The target is the spore protease YyaC from Peptoclostridium, possibly a single domain of it.

Target sequence: MFGEKTQMVFRFAKSIKGAIDGKKRIVFACIGSDRSTGDSLGPLVGHMLSSRLRRYDEFEIVGTLKEPLHALNLDKFHQHYTASDCFVVAIDASLGRTDEVGRIVLRSGGLRPGAGVGKDIASVGNISIYGVVNVGSALGMENMVLQCTRLGLVYEMAEEITNIIATGIYISKSNNQAYLDMIETE

Starting minibinder: MMKKSEALKQLQKLLEEIKAASKSGRSIEEKDRLLLKAFDVLQEYDDPDDDEPNDIKIRMLEIAKE

Backbone model:
């Protein structure tokens, strides 16, 4: 059996394979900001992906440390990329239970950016990846929790997400039929 | 940027490590880490028309799946 990280890489590769084969624009929406450590997960992934994916022309990265994608400019993102025929992968930080901290989750469908007070913010992405950076707060103290989040953890999670994405892209672009056959989940 | 000879050296070493891990009953997590390292090497080199590095990678996947 493959380990959990390898399975996630294969699931990601499978999820984008159609867009790769169809020569679609693939957009990484890396949601967050550098104003708190916990909310920097997306921008850190965006920064790392800009380096890792430099050799490819079909990938666009939106949301970096220097030019963050956050709630105030998300409407412009939706107008530009929803109106275009492209495939969107959303990346964001999440809060969760204590036993979920450090977990990375790949989902079919988008995610609702939840930093701050937004209730019904439009979903972002055709698929999404989120990382649980800290425990959730019952008293609406999410911003304080995000500010106190360990940057070292967030950085390690960003590296892992970046590796899942870069490796998944490599696999999805392969013409080797043995790789394609091995992408199947057991 | 990695040259073919260095990539092959690293991949052969990882192949022997994953063979040993499989025989000794090491954890799935350890074999998983070795596989992910192999993919890192291939991303630095990969030539899709060159069968030799790809054959090593496929053999590693077969061993790890067992």
């Amino acid at each position: 059996m493959f380990g959990e990280k390898t399975q996630m890489v294969f699931r990601f590769a499978k999820s984008i394979k159609g867009a790769i084969d169809g020569k679609k624009r693939i957009v990484f929406a890396c949601i967050g900001s550098d104003r708190s450590t916990g909310d920097s997960l997306g921008p850190l992934v965006g920064h790392m992906l800009s380096s890792r994916l430099r050799r490819y022309d079909e990938f666009e990265i939106v949301g970096t440390l220097k030019e963050p994608l956050h709630a105030l400019n998300l409407d412009k993102f939706h107008q530009h990329y929803t109106a275009s025929d492209c495939f969107v992968v959303a990346i964001d930080a999440s809060l969760g239970r204590t036993d979920e901290v450090g977990r990375i989750v790949l989902r079919s469908g988008g995610l609702r950016p939840g930093a701050g007070v937004g209730k019904d913010i439009a979903s972002v992405g055709n698929i999404s990846i989120y990382g649980v950076v800290n425990v959730g707060s019952a008293l609406g103290m999410e911003n304080m929790v995000l500010q106190c989040t360990r940057l070292g953890l967030v950085y390690e999670m960003a590296e892992e997400i970046t590796n899942i994405i870069a490796t998944g892209i490599y696999i999805s672009k392969s013409n080797n039929q043995a790789y394609l056959d091995m992408i199947e989940t057991e | 940027m990695m040259k073919k000879s260095e990539a092959l050296k690293q991949l052969q070493k990882l192949l022997e490590e994953i063979k040993a891990a499989s025989k000794s009953g090491r954890s799935i997590e350890e074999k998983d880490r070795l596989l992910l390292k192999a993919f890192d090497v291939l991303q630095e080199y990969d030539d899709p028309d060159d069968d030799e590095p790809n054959d090593i990678k496929i053999r590693m996947l077969e061993i790890a799946k067992e």

Every structure and binding effect described here is a computational prediction, not a measurement.

Swapped into the starting design, N54D left predicted binding about the same. Asn54, in the binder's third helix, only grazed the target's Tyr170, Asn176 and Tyr179, and aspartate made no lasting contact. There was apparently little to lose, and the starting design remained the current lead.

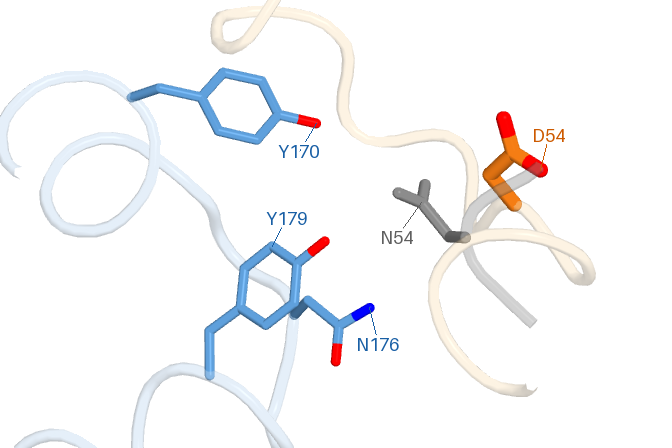
N54D near target Tyr170, Asn176 and Tyr179, with the old side chain gray, the new one orange and target residues blue. Here and below, any dashes link polar atoms that lie close in one sampled model; the discussion ignores those that don't recur across predictions.

D49N was predicted to be favorable. Asp49, in the loop between the binder's second and third helices, had no stable partner, whereas asparagine hydrogen-bonded to the backbone of target Asn175. An amide can donate a hydrogen bond where a carboxylate cannot, which may explain the gain. This variant became the current lead.

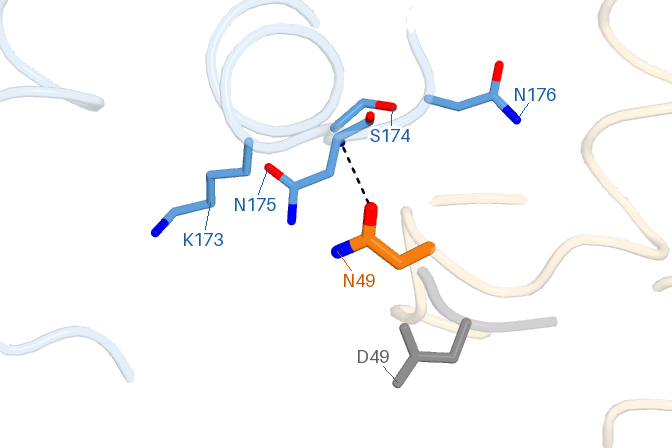
D49N beside target residues Lys173 to Asn176, with the old binder overlaid on the new pose.

In silico, the F39M variant's affinity fell far below the current lead's. Phe39, in the binder's second helix, had rested against the target's Phe10, Thr167, Tyr170 and Ile171. Methionine gave no reliable binding pose, suggesting that a flexible hydrophobic chain could not stand in for a flat, rigid ring.

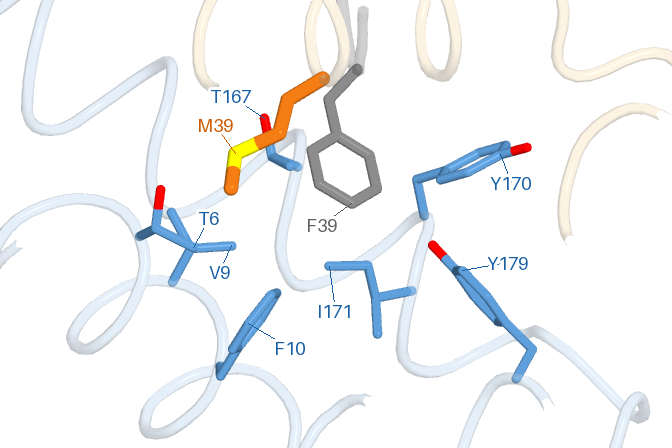
F39M overlaid on the earlier pose, among target residues including Phe10, Thr167, Tyr170 and Ile171.

For F39L, computed affinity was sharply down, again without a dependable pose. Leucine is hydrophobic but smaller and branched, so this patch probably required the ring's size and shape as well as its greasiness.

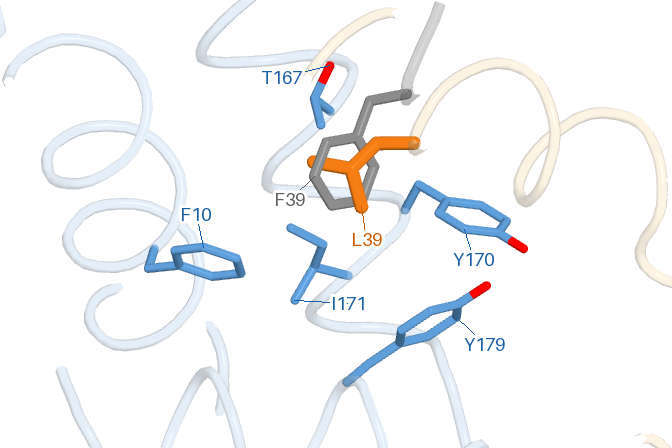
F39L with target Phe10, Thr167, Tyr170, Ile171 and Tyr179.

Introduced together, F39R+E62R severely impaired predicted binding. The binder's Phe39 and Glu62, which had touched target Met182, were both replaced, and no convincing complex emerged. A charge would suit the hydrophobic patch poorly, and losing the ring could account for the result, though the edits were not separated.

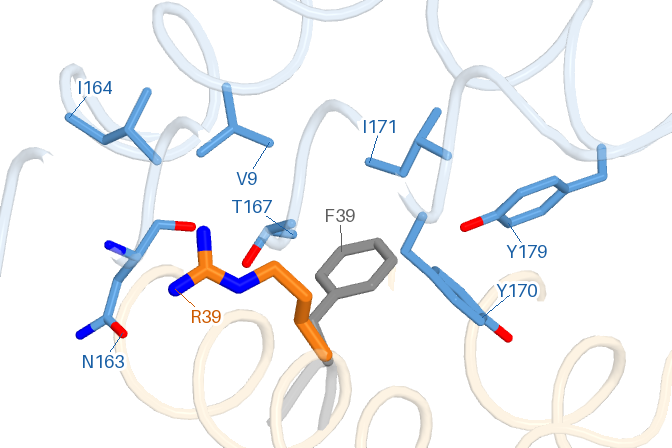
F39R overlaid on the earlier pose, near target residues including Thr167, Tyr170 and Ile171.

P48I+K65V was unfavorable in the model. The binder's loop residue Pro48 had leaned on target Tyr170 and Lys173, while isoleucine found no steady contact. Near the binder's C terminus, Lys65 had touched target Phe2 and formed a backbone hydrogen bond with Met1, whereas valine met Met182 instead. The binder's Asn49 also lost its hydrogen bond, so either edit could have been costly.

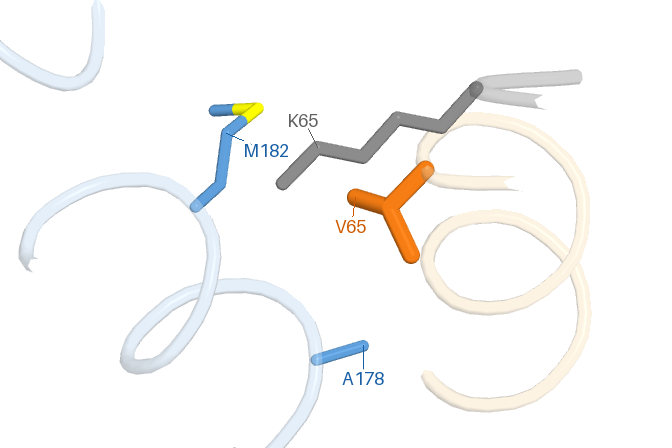
K65V near target Ala178 and Met182, with the old binder overlaid on the new pose.

The L36E+N49S variant's computed affinity declined relative to the current lead. In the second helix, Leu36 had lain against target Lys5. Glutamate formed a salt bridge with that lysine and a hydrogen bond to target Asn163, but the short Ser49 no longer held target Asn175. The new polar contacts apparently did not repay the losses, which included binder Phe39's contact with target Phe10.

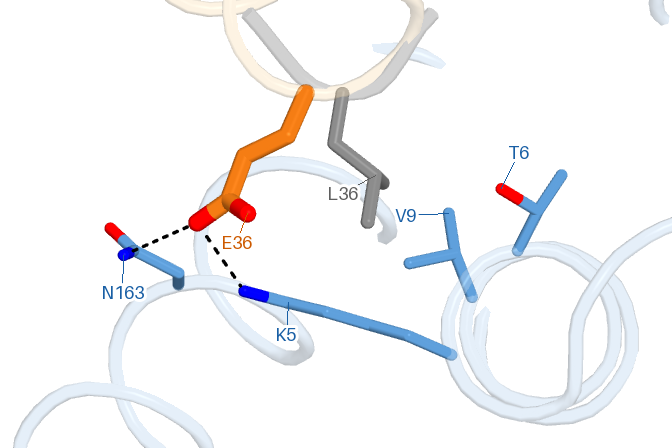
L36E with target Lys5, Thr6, Val9 and Asn163.

With L61P, predicted affinity dropped steeply. Leu61, in the third helix, had nestled among the target's Phe2, Phe10, Tyr179, Met182 and Ile183, and the variant had no trustworthy pose. Proline probably both emptied this hydrophobic site and disrupted the helix, since it lacks a backbone amide hydrogen.

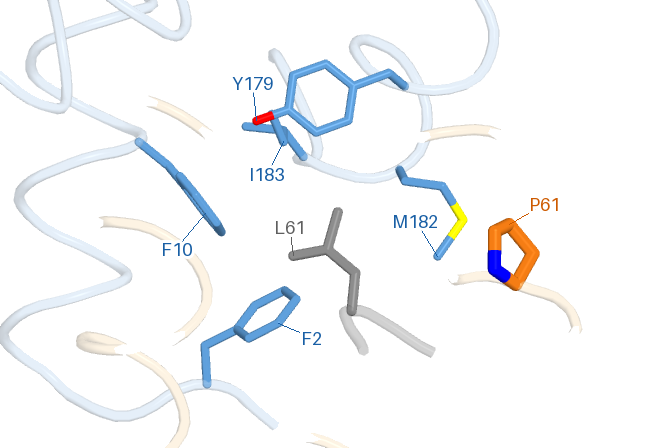
L61P overlaid on the earlier pose, amid target Phe2, Phe10, Tyr179, Met182 and Ile183.

Placed in the current lead, N49Q weakened modelled binding. Asparagine's side chain had bonded to the backbone of target Asn175, but glutamine reached that residue through its own backbone instead. Taken with the aspartate and serine variants, this suggested that the site wanted an amide of just the right length.

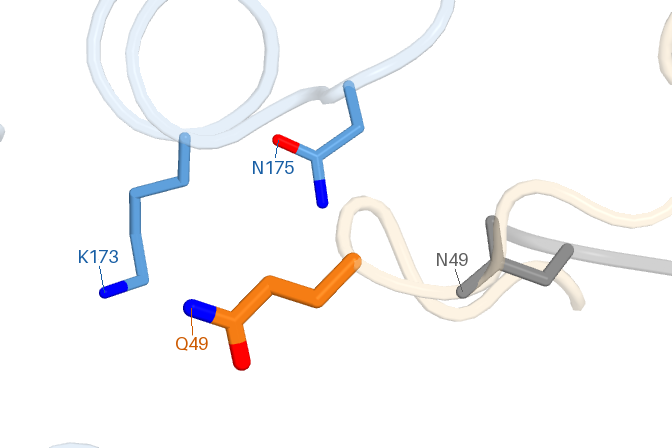
N49Q near target Lys173 and Asn175, with the old binder overlaid on the new pose.

P48V was predicted to be unfavorable. Valine kept proline's contact with target Tyr170 but traded Lys173 for Ser174, and binder Phe39 slipped away from target Phe10. Proline's restricted backbone may have helped hold the loop in a useful shape.

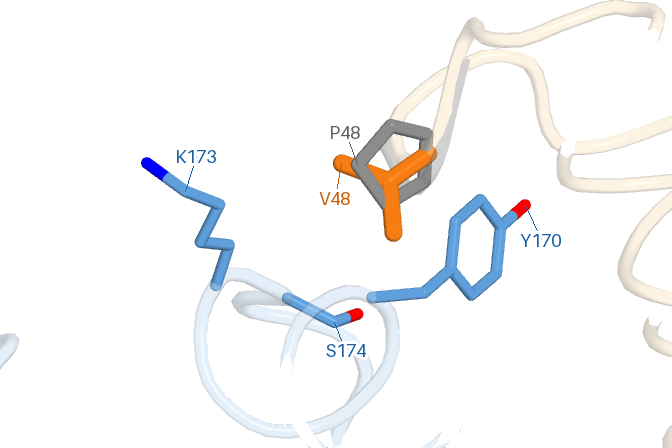
P48V with target Tyr170, Lys173 and Ser174.

In silico, the Q43V+D46G variant's affinity improved greatly, making it the current lead. Gln43, in the second helix, had hydrogen-bonded to target Arg52 and Thr167. Valine gave up those bonds and settled against Ala166, Thr167 and Tyr170. Glycine surrendered Asp46's salt bridge with target Arg55, while the binder gained hydrogen bonds from the Asp47 backbone and Asn54 to target Tyr170, and from the Pro48 backbone to target Ser174. Compact nonpolar packing and a more pliable loop may both have contributed.

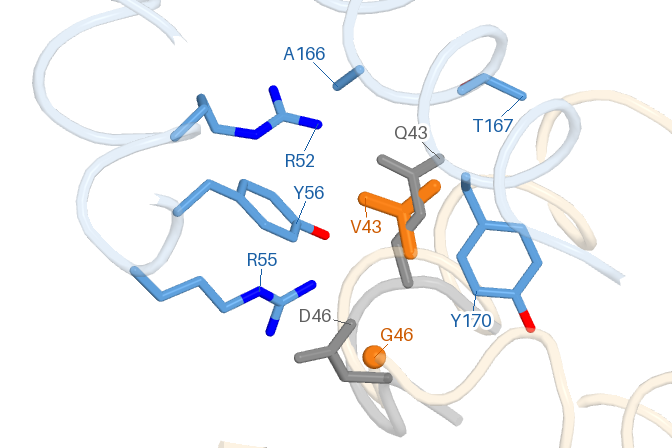
Q43V+D46G with target Arg52, Arg55, Tyr56, Ala166, Thr167 and Tyr170.

For K57M+E62R, computed affinity was sharply up, and this variant became the current lead. In the third helix, Met57 lay against target Tyr179 as lysine had, but without bringing a charge to the ring. Glu62 had by then no stable contact, and arginine only brushed target Ala178. Binder Lys65 also gained a salt bridge with target Glu186. These modest changes did not fully explain so large a gain, or which edit supplied it.

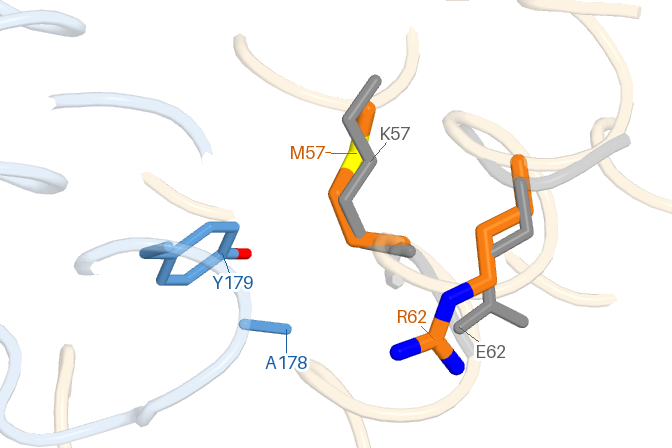
K57M+E62R near target Ala178 and Tyr179.

Swapped into the current lead, D32E+L61Y did not appreciably alter predicted binding and was not kept. Asp32, in the second helix, had hydrogen-bonded to the backbone of target Gly3, Lys5 and Thr6, and to Thr6's side chain. Glutamate retained only the Gly3 backbone and Thr6 side-chain bonds. Tyr61 lost leucine's contacts with target Phe10 and Tyr179 but hydrogen-bonded to Glu186. Gains and losses may have cancelled.

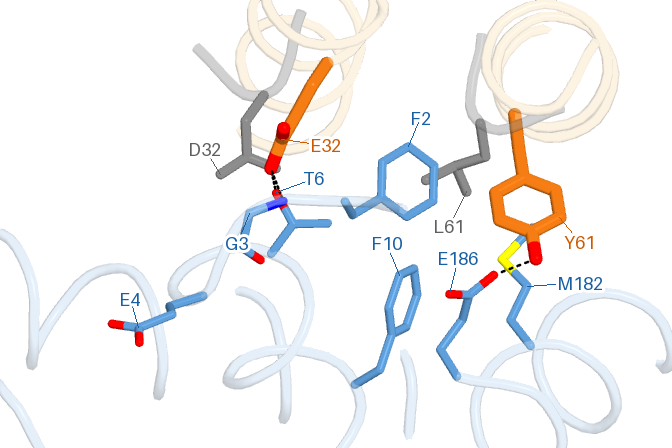
D32E+L61Y with target residues including Phe2, Gly3, Thr6, Met182 and Glu186.

D32S+F39Y was unfavorable in the model. Ser32 kept a hydrogen bond to target Thr6 but none of aspartate's bonds to the target backbone. Tyr39 preserved the ring's contacts and added a hydrogen bond to target Tyr179. The lost backbone bonds were a plausible cause, although the cost of placing a hydroxyl in the hydrophobic patch could not be excluded.

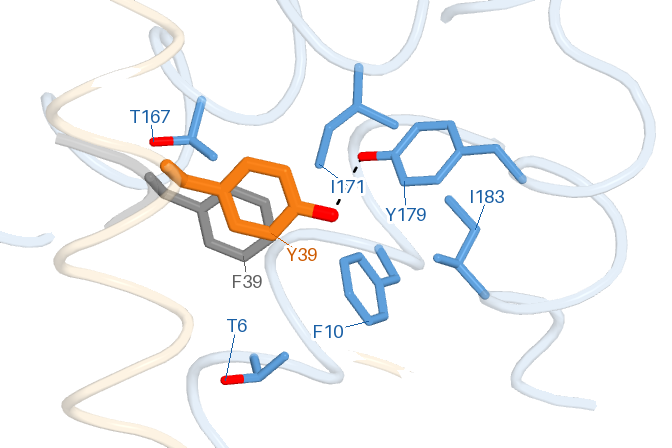
F39Y with target residues including Phe10, Thr167, Ile171 and Tyr179.

The I28E+G46D variant's computed affinity was on par with the current lead, which stayed in place. Binder position 28 only skimmed the target's N terminus with either side chain. Asp46 replaced glycine's backbone hydrogen bond to target Arg55 with a salt bridge, and also bonded to Tyr56. This hinted that Val43 mattered more than Gly46 in the earlier gain, though the accompanying edit left some doubt.

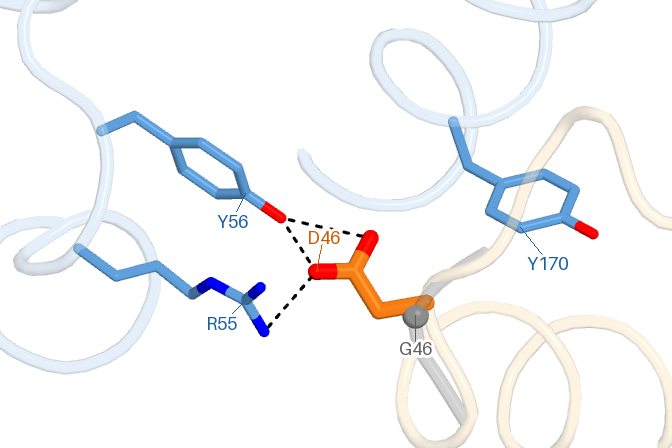
G46D with target Arg55, Tyr56 and Tyr170.

With M57R, predicted affinity went down. Methionine had rested on target Tyr179, which arginine scarcely reached, and binder Asp32 lost two bonds to the target backbone. Considered alongside the original lysine, this suggested that an uncharged, hydrophobic side chain suited position 57 better.

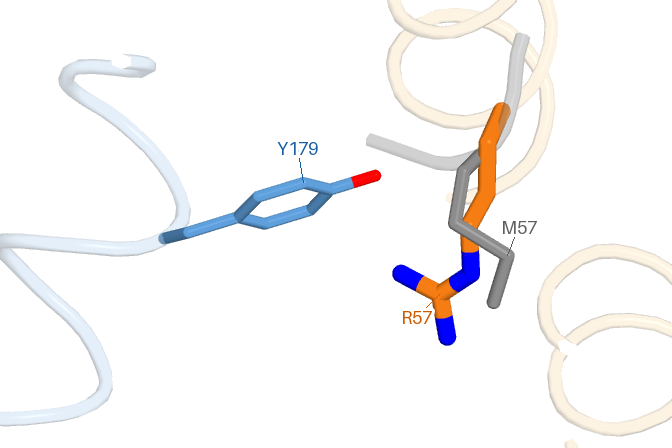
M57R beside target Tyr179.

Added to the current lead, D47L+P48W impaired modelled binding. Leu47 retained the backbone hydrogen bond to target Tyr170. Trp48 reached target Tyr56 and Ile169 but lost proline's hold on Ser174, and binder Asn49 let go of the target Asn175 backbone. The bulky ring may have displaced the loop, although its effect was not isolated.

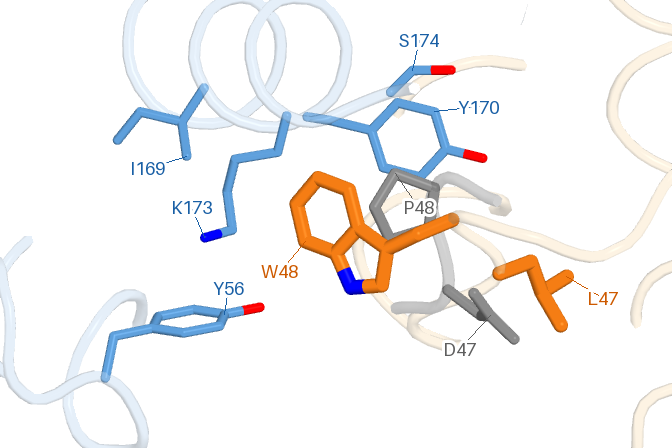
D47L+P48W with target Tyr56, Ile169, Tyr170, Lys173 and Ser174.

The best design overall carried Q43V+D46G+D49N+K57M+E62R. It was predicted to bind far better than the starting design, with a confidently modelled interface.

Final sequence: MMKKSEALKQLQKLLEEIKAASKSGRSIEEKDRLLLKAFDVLVEYGDPNDDEPNDIMIRMLRIAKE

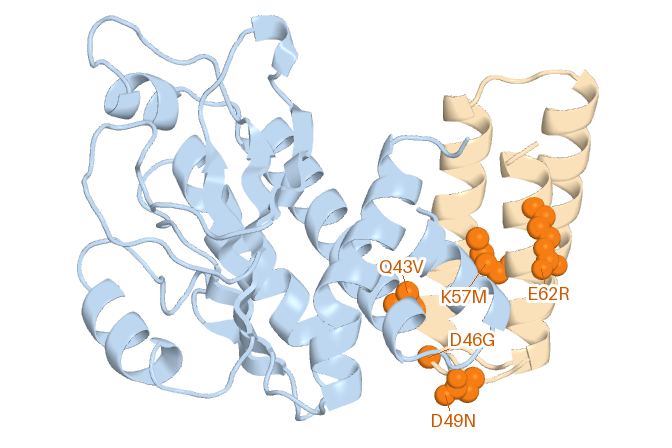
The final complex, with the target pale blue, the binder pale orange and the changed side chains as orange spheres.

Against this target, the predictions favor a hydrophobic center built on the binder's Phe39, facing target Phe10, Thr167 and Ile171, and its Leu61, facing target Phe2, Phe10, Tyr179 and Met182. Around these they favor a compact nonpolar valine at binder position 43 against target Ala166 and Tyr170, and methionine at 57 against target Tyr179, though both arrived in paired edits.

At the edges, the favored binder residues engage the target's backbone: Asp32 at its N terminus, and Pro48 and Asn49 along Ser174 and Asn175. Position 46 appears to accept glycine or aspartate, and position 28 seems to matter little. The predictions argue against nonaromatic residues at 39, proline at 61, arginine at 57, replacing Pro48, or changing the length of the amide at 49. An added salt bridge was not in itself enough to improve predicted binding.